A loop tyrosine, accompanied by aromatic residues on nearby strands and several acidic side chains, marked the site addressed on the DUF3137 domain-containing protein of Bacteroides acidifaciens. The binder was an antibody Fv.

Target sequence: MSNISIINSDRSFAIRFFNFKYNDDSDYNYFQYKLCIENATFKVSTDTYSFVDELYRFRENLISFLRKEIKIIHFAPLEGMWQIKLSWRDAEIISLEGGISDIENIRSSLEFHVFLSIRDLLKTAKELGDFLLLYNKKSI

Starting Fv: VH: QVQLQQSGAELMKPGASVKISCKATGYNITNFLTEWVKQRPGHGLEWIGEILIGRGKTNYNEKFKGKATFTADTSSNTAYMQLSSLTSEDSAVYYCARASIFPGGRYYYWGQGTSVTVSS VL: DIKMTQSPSSMYASLGERVTITCKASQDIEKYLSWFQQKPGKSPKTLIYRGSTLADGVPSRFSGSGSGQDYSLTISSLEYEDMGIYYCLQKYKRPYTFGSGTKLEIK

Structure prediction before any mutation:
């Protein structure tokens, strides 16, 4: 089972994407998975969904962003249960902002703002690329 | 606050067409499934079909193929259903609803309904 | 198409009474069933989804149960505001289909 993560340099903050299941019964090709957001103070998790093409586009955008070809990434999967924004703070530091909400209880939400190095996000881009390669081999 | 506001009541003649609007607030219609439901006295509720605007996908109940057509205007955050070749059987209250495309059917929010009356 | 057989078609009940409404599917729908309440002149309101999960803002006197083909909606202690028509809906297989409805009236 492949994992994808966004972890800062000192490992004080992590987003983990795991337990991926491809929906093989749907008119829509999507993954179900678990999302966990964690630091020293909190740990929150939820079951969520992304279309296959949303993950491919996110990988393409990560590569272009790391090459400085685009300045901002917005990733908000369909039905909007969680979202992130990546932007350059300066030439070497990446700002990661995001949130997760309980869609069934809109009074509950978590927002975060942390910083990543280029190396941190390169690791994420590799993990996402490896995941998508394995998906392509197994499912079709 | 999620809300679906539908267009007002319509009195129509047989053979005409009518277009019902469903304006969403509190969310982006491209991110969720919009479903359409018919309610006639004595016939209960019937699922007409659905549109996933952000992916250009539609599914129609076979009973309503050729009768109903779904469209949307993303700039106004509004979904539409057109009913063609109206007959008295089309006299009903029509609802739009926001739904999830994922199994389990959560995220349902209903519009207030649009009454269509077809009479000579 | 999956047929949803809902019963009873109508009922009278007293305030404080326990009320149960049933819905039977023509095949296993794996708990992909929702319950809705409709008051006169109003649109439907979601009560329960996925067979047993209470929608946000719905009073805890409502509960859903069942699996496979057989599902129930229970009101543990009937209140005046619970008058209306109740529908089930399966979202397991397209076309999605509703039960015929249960009209609940207070004596």
């Amino acid at each position: 089972m492949s994992n994808i993560s966004i972890i800062n340099s000192d490992r004080s903050f992590a987003i983990r994407f795991f337990n991926f299941k491809y929906n093989d019964d749907s008119d829509y090709n999507y993954f179900q998975y678990k999302l966990c957001i964690e630091n020293a103070t909190f740990k929150v998790s939820t079951d969520t969904y992304s279309f296959v093409d949303e993950l491919y586009r996110f990988r393409e955008n990560l590569i272009s962003f790391l090459r400085k070809e685009i300045k901002i990434i917005h990733f908000a999967p369909l039905e909007g249960m969680w979202q992130i924004k990546l932007s350059w703070r300066d030439a070497e530091i990446i700002s990661l902002e995001g949130g997760i909400s309980d869609i069934e209880n809109i009074r509950s939400s978590l927002e975060f703002h942390v910083f990543l190095s280029i190396r941190d996000l390169l690791k994420t881009a590799k993990e996402l690329g490896d995941f998508l390669l394995l998906y392509n081999k197994k499912s079709i | 606050q999620v809300q679906l506001q539908q267009s007002g009541a319509e009195l129509m003649k047989p053979g005409a067409s009518v277009k019902i609007s469903c304006k969403a607030t509190g969310y982006n219609i491209t991110n969720f499934l919009t479903e359409w439901v018919k309610q006639r006295p004595g016939h209960g509720l019937e699922w007409i079909g659905e549109i996933l605007i952000g992916r250009g996908k539609t599914n129609y109940n076979e009973k309503f193929k050729g009768k109903a057509t779904f469209t949307a205007d993303t700039s106004s955050n509004t979904a539409y259903m057109q009913l063609s070749s109206l007959t008295s059987e089309d006299s009903a209250v029509y609802y739009c609803a926001r739904a999830s495309i994922f199994p389990g059917g959560r995220y349902y929010y209903w519009g207030q309904g649009t009454s269509v009356t077809v009479s000579s | 198409d999956i047929k949803m057989t809902q019963s009873p078609s109508s009922m009278y009940a007293s305030l404080g009474e326990r009320v149960t409404i049933t819905c039977k599917a023509s095949q296993d729908i794996e708990k992909y069933l929702s319950w809705f309440q409709q008051k006169p002149g109003k649109s439907p309101k979601t009560l329960i989804y996925r067979g047993s999960t209470l929608a946000d803002g719905v009073p805890s006197r409502f509960s859903g149960s069942g699996s496979g083909q057989d599902y129930s909606l229970t009101i543990s202690s009937l209140e005046y505001e619970d008058m209306g028509i109740y529908y089930c809906l399966q979202k397991y297989k397209r076309p999605y289909t509703f039960g015929s409805g249960t009209k609940l009236e207070i004596k």

All structures were modelled, and every binding outcome is a prediction drawn from those models rather than a measurement. Binder residues are marked HC (heavy chain) or LC (light chain) and numbered sequentially along each chain; unmarked residues belong to the target. Each step was compared with the baseline, the best design up to that point.

## Step 1: HC I101K

HC I101K, in CDR-H3, was predicted to diminish binding sharply and was discarded. The isoleucine had rested against Y28 and F51 while its backbone hydrogen-bonded to E79. The lysine variant could not be placed reliably on the target, so its contacts were unknown. The likely difficulty was the cost of burying a charge among aromatic rings.

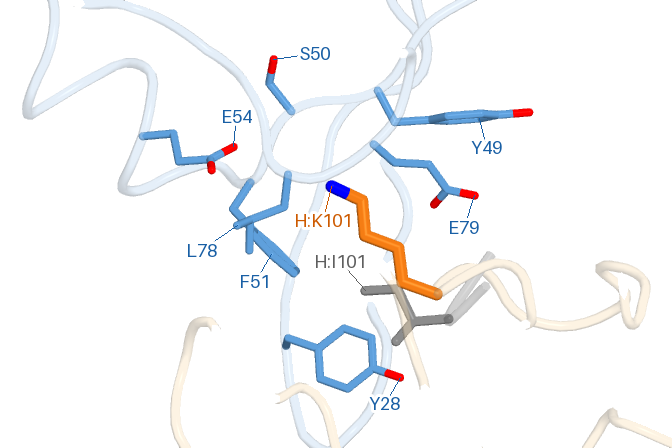
HC I101K near Y28, Y49, F51 and E79, with the old side chain in gray, the new one in orange and target residues in blue. Each close-up shows one of several predicted models, with close polar atoms joined by dashes; a bond that most other predictions lack is treated as absent in the text.

## Step 2: HC N31Y and HC F102K

The variant with HC N31Y and HC F102K was expected to be a weaker binder and was not kept. In CDR-H1, the tyrosine traded the asparagine's contact with L78 for a hydrogen bond between its backbone and that of E79. In CDR-H3, the phenylalanine had touched Y30, Y49 and E79, whereas lysine reached only Y49. Reduced packing was a plausible cause, but the two substitutions were not separated.

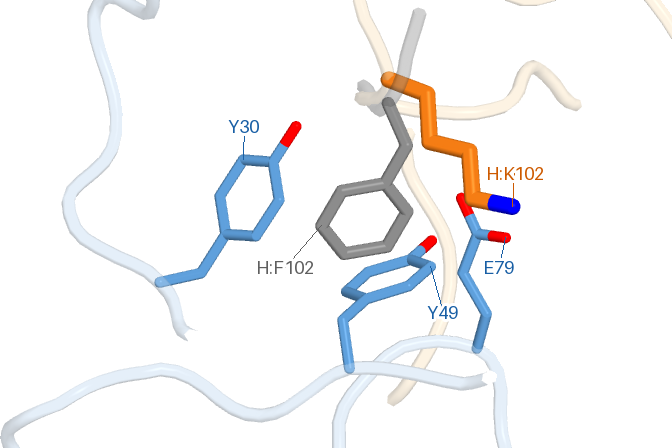
HC F102K with target residues Y30, Y49 and E79.

## Step 3: HC K57Y

HC K57Y, in CDR-H2, was predicted to boost binding and entered the baseline. Lysine had lain against Y28 and hydrogen-bonded to the backbone of D27. Tyrosine gave up that bond but contacted both Y28 and F51. Nearby, HC L52 shifted from Y28 to F51, HC E50 met Y28, and HC I101 reached Y30. Fuller coverage of the aromatic patch apparently outweighed the losses, which included the salt bridge between HC R106 and E104.

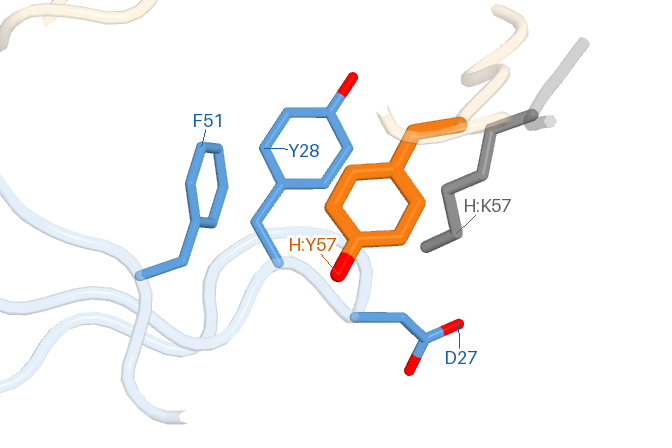
HC K57Y beside D27, Y28 and F51.

## Step 4: HC P103L

HC P103L left predicted binding about the same, and the baseline stood. The CDR-H3 proline had contacted Y30 and Q32. Leucine instead touched N23 and made a backbone hydrogen bond to Q32. Replacing proline frees a backbone amide and loosens a loop, and here the gains and losses seemed to cancel.

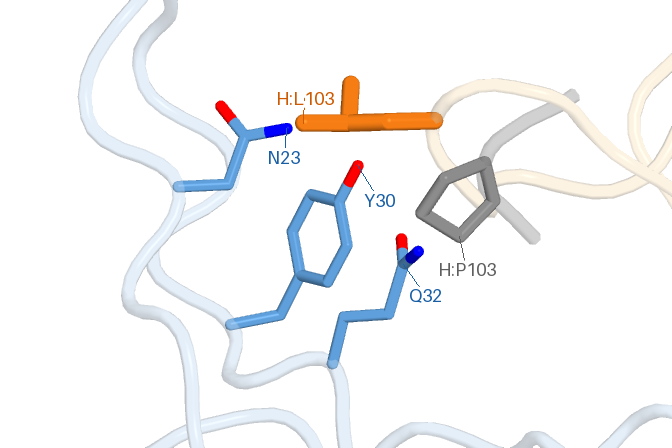
HC P103L with N23, Y30 and Q32.

## Step 5: HC L33M and HC R106L

Together, HC L33M and HC R106L were predicted to diminish binding, and both were dropped. At HC position 33, leucine and methionine alike only grazed Y28. HC R106 had leaned on E104, which its replacement scarcely reached. HC E50 also lost a hydrogen bond to Y28, and HC I101 exchanged Y28 and Y30 for L78 and E79. Leucine was probably a poor partner for an acidic surface, although either substitution could have caused the rearrangement.

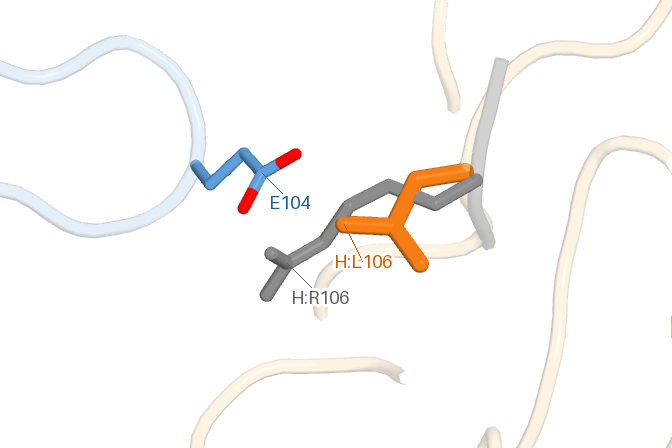
HC R106L next to E104.

## Step 6: HC F102S and HC P103L

Combining HC F102S with HC P103L gave a design expected to be a stronger binder, which became the baseline. Serine kept the phenylalanine's contacts with D47 and T48 but not Y49, and leucine touched D47 in place of the proline's Y30 and Q32. HC I101 lost Y28 but gained a backbone hydrogen bond to Q32, HC R106 formed a salt bridge with D102, and HC Y109 met E104.

Because HC P103L alone had made little difference on the same baseline, the gain appeared to need the serine, by itself or together with the leucine. A smaller side chain may have let CDR-H3 settle differently.

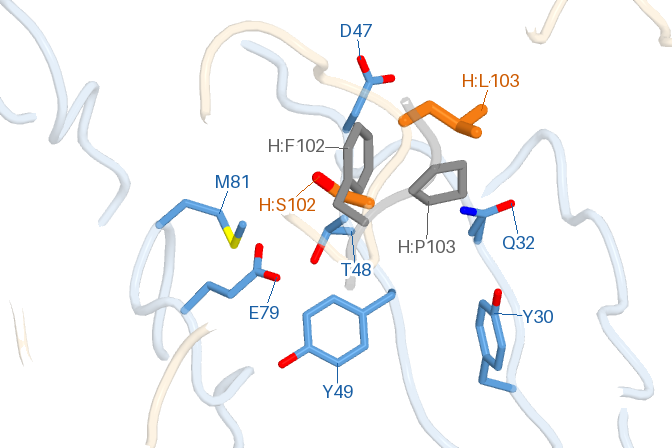
HC F102S and HC P103L among Y30, Q32, D47, T48 and Y49.

## Step 7: HC I53V and HC I101M

HC I53V with HC I101M was predicted to boost binding, and both were carried forward. Neither residue at HC position 53 made lasting contact with the target. Methionine preserved the isoleucine's packing against Y30, Y49 and F51 and its backbone hydrogen bonds to Q32 and E79, and it added Y28. HC E50 and HC N59 also engaged Y28. The longer, flexible side chain plausibly fitted the aromatic cluster better, though an indirect contribution from the valine could not be excluded.

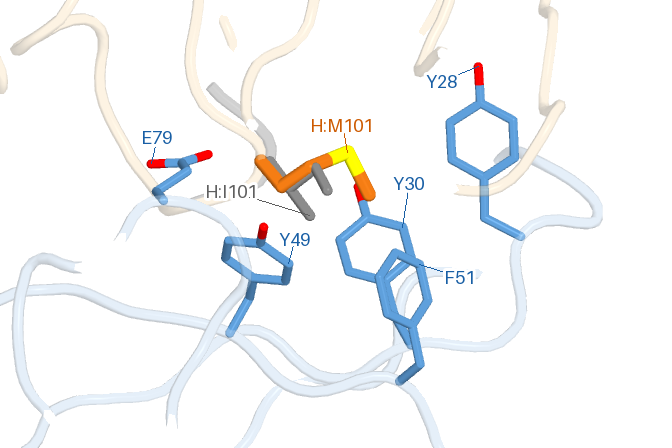
HC I101M with Y28, Y30, Y49, F51 and E79.

## Step 8: LC K93S

LC K93S, in CDR-L3, was expected to yield a weaker binder, so lysine was retained. Its long side chain had lain along D25, which serine hardly reached. On the other chain, HC E50 lost its hold on Y28, and the backbone hydrogen bond between HC N59 and Y28 disappeared. The lysine may have helped to seat the acidic target loop that carries both D25 and Y28.

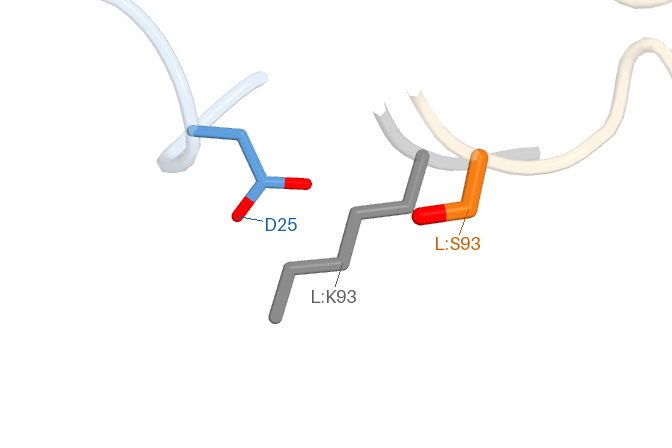
LC K93S beside D25.

## Step 9: HC Y107I

HC Y107I made no appreciable difference to predicted binding and was not adopted. The CDR-H3 tyrosine had covered I103 and E104, while isoleucine kept only E104. HC R106 lost its salt bridge with D102, but LC D56 escaped a like-charge approach to that same aspartate and touched N105. These changes may have offset each other.

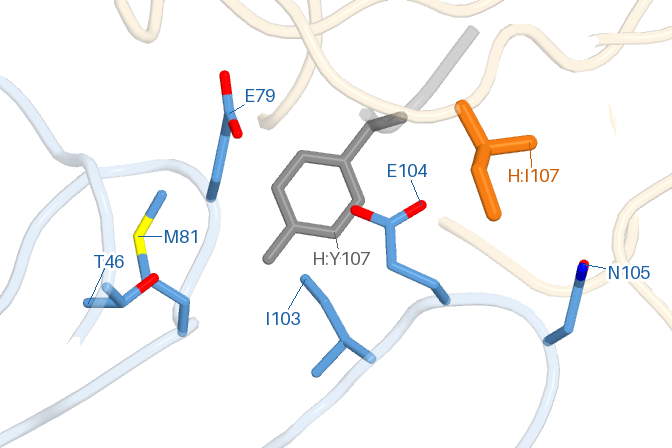
HC Y107I near I103, E104 and N105.

## Step 10: HC M101F and HC R106Y

The pair HC M101F and HC R106Y was predicted to diminish binding, leaving the baseline unchanged. Phenylalanine touched the same aromatic residues as methionine but lacked the backbone hydrogen bond to Q32. Tyrosine surrendered the arginine's salt bridges with D102 and E104 and merely brushed E104. As in step 5, removing a positive charge was a reasonable explanation, but a second substitution again prevented firm attribution.

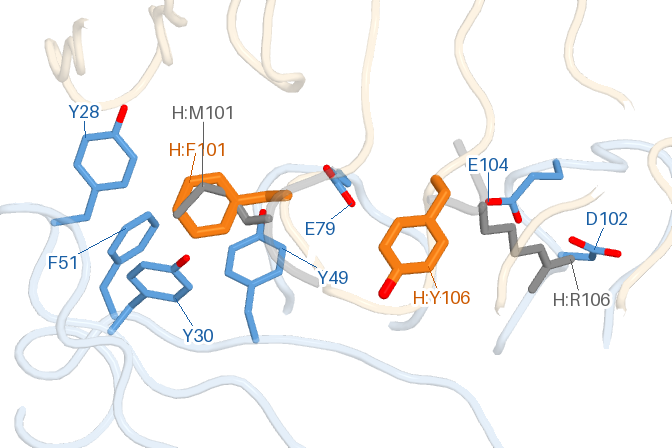
HC M101F and HC R106Y with Y28, Y30, Y49, F51, D102 and E104.

## Step 11: HC F32H and HC S100G

With HC F32H and HC S100G, the Fv was expected to be a weaker binder, and neither was kept. In CDR-H1, histidine maintained the phenylalanine's contact with E79 but not with I103. In CDR-H3, glycine, which has no hydroxyl, lost the serine's hydrogen bond to E79. The salt bridge from HC R106 to D102 also broke. Either substitution could have loosened this part of the interface.

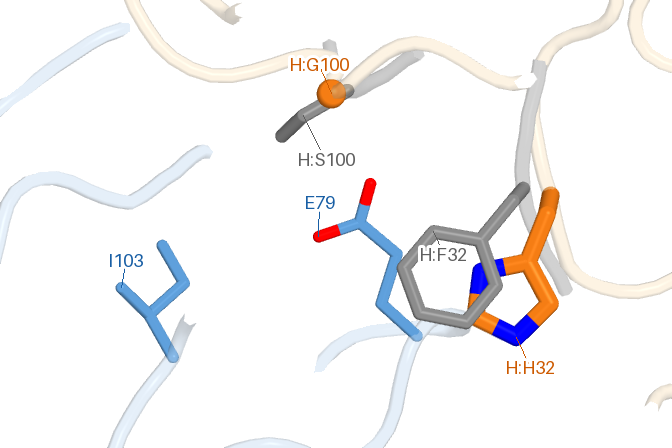
HC F32H and HC S100G beside E79 and I103.

## Step 12: HC R55F and HC Y107N

HC R55F plus HC Y107N was predicted to diminish binding and was set aside. The CDR-H2 arginine had contacted F51 and L78 and paired with D53. Phenylalanine extended the packing to Y28 and E54 but could not form the salt bridge. Asparagine lost the tyrosine's contact with I103 and only skimmed E104. Hydrogen bonds from HC E50 and HC N59 to Y28 vanished too, and the added packing apparently did not repay these combined losses.

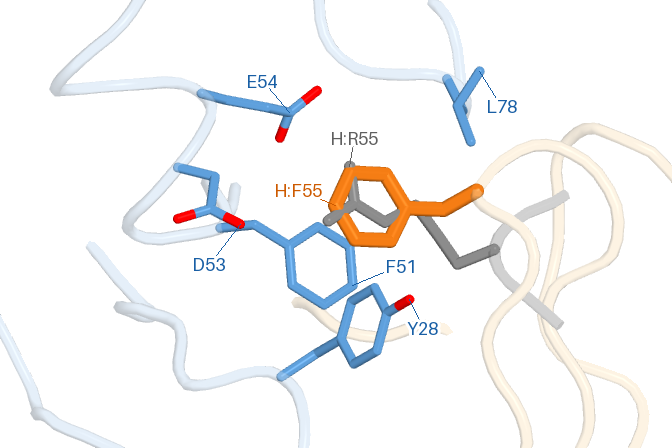
HC R55F among Y28, F51, D53, E54 and L78.

## Step 13: HC M101V and HC Y107P

HC M101V and HC Y107P together were expected to make a weaker binder, so the baseline was retained. Valine still touched Y30 and Y49, but lost Y28, F51 and the backbone hydrogen bond to Q32. Proline kept E104 but not I103. Since a similar loss of I103 had been tolerated in step 9, the short valine was a likely contributor, although proline could also have distorted the loop.

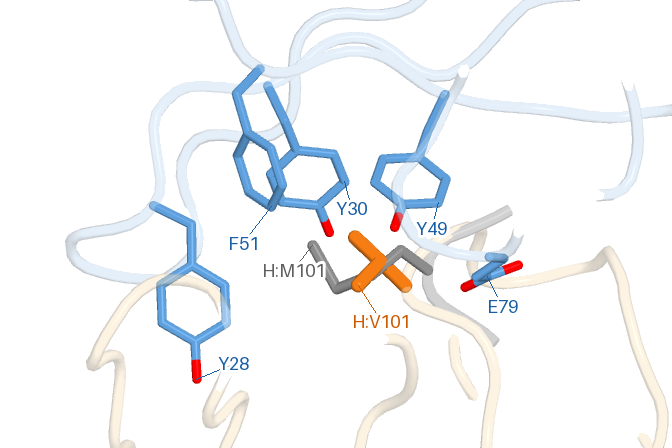
HC M101V with Y28, Y30, Y49, F51 and E79.

## Step 14: LC R50N

LC R50N, in CDR-L2, was predicted to leave binding essentially unchanged and was not taken up. Arginine had packed against D47 and formed a salt bridge with it, but sat close to the positive K34. Asparagine made a hydrogen bond to D47 instead. Removing an attraction and a repulsion together probably balanced out.

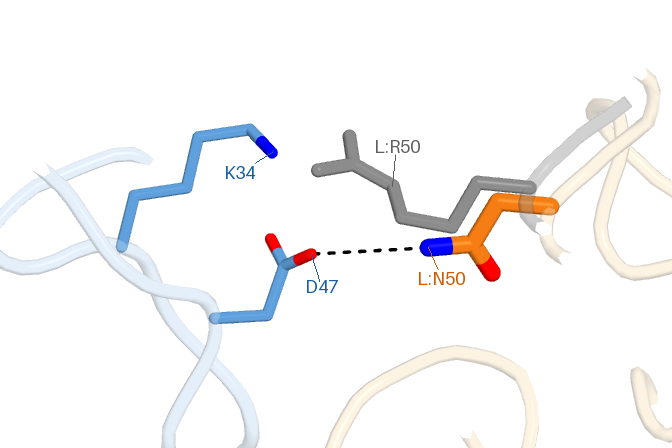
LC R50N near K34 and D47.

## The resulting design

The best design came from step 7 and carried HC I53V, HC K57Y, HC I101M, HC F102S and HC P103L. It was expected to be a much stronger binder than the starting Fv, and its interface was modelled with confidence.

Final Fv: VH: QVQLQQSGAELMKPGASVKISCKATGYNITNFLTEWVKQRPGHGLEWIGEILVGRGYTNYNEKFKGKATFTADTSSNTAYMQLSSLTSEDSAVYYCARASMSLGGRYYYWGQGTSVTVSS VL: DIKMTQSPSSMYASLGERVTITCKASQDIEKYLSWFQQKPGKSPKTLIYRGSTLADGVPSRFSGSGSGQDYSLTISSLEYEDMGIYYCLQKYKRPYTFGSGTKLEIK

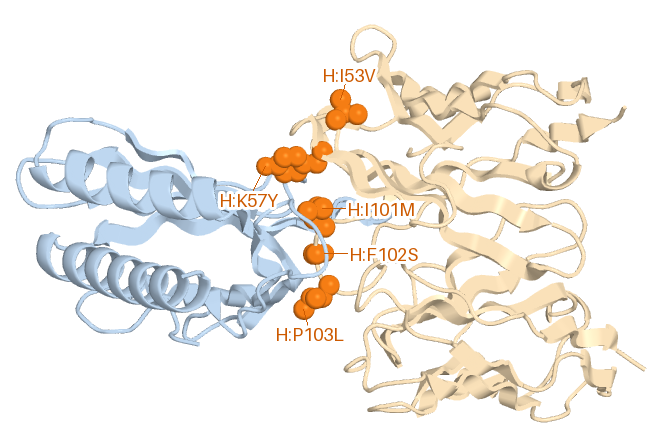
The whole final complex, with the target in pale blue, the binder in pale orange and side chains that differ from the start as orange spheres.

## What the predictions favored

The predictions favored uncharged packing across the aromatic patch of Y28, Y30, Y49 and F51, supplied by a tyrosine at HC 57 and a long, flexible methionine at HC 101. Lysine at HC 101 was strongly disfavored, while valine and phenylalanine there appeared only in pairs with weaker predicted binding. A small serine at HC 102 was favored alongside leucine at HC 103.

Around that patch, the preferred designs met acidic residues with positive or hydrogen-bonding side chains: HC R55 at D53, HC R106 at D102 and E104, LC K93 at D25, and HC S100 at E79. The predictions argued against removing these groups, although only LC K93 was changed in isolation. There was more latitude at LC 50, which tolerated asparagine, and at HC 107, which tolerated isoleucine.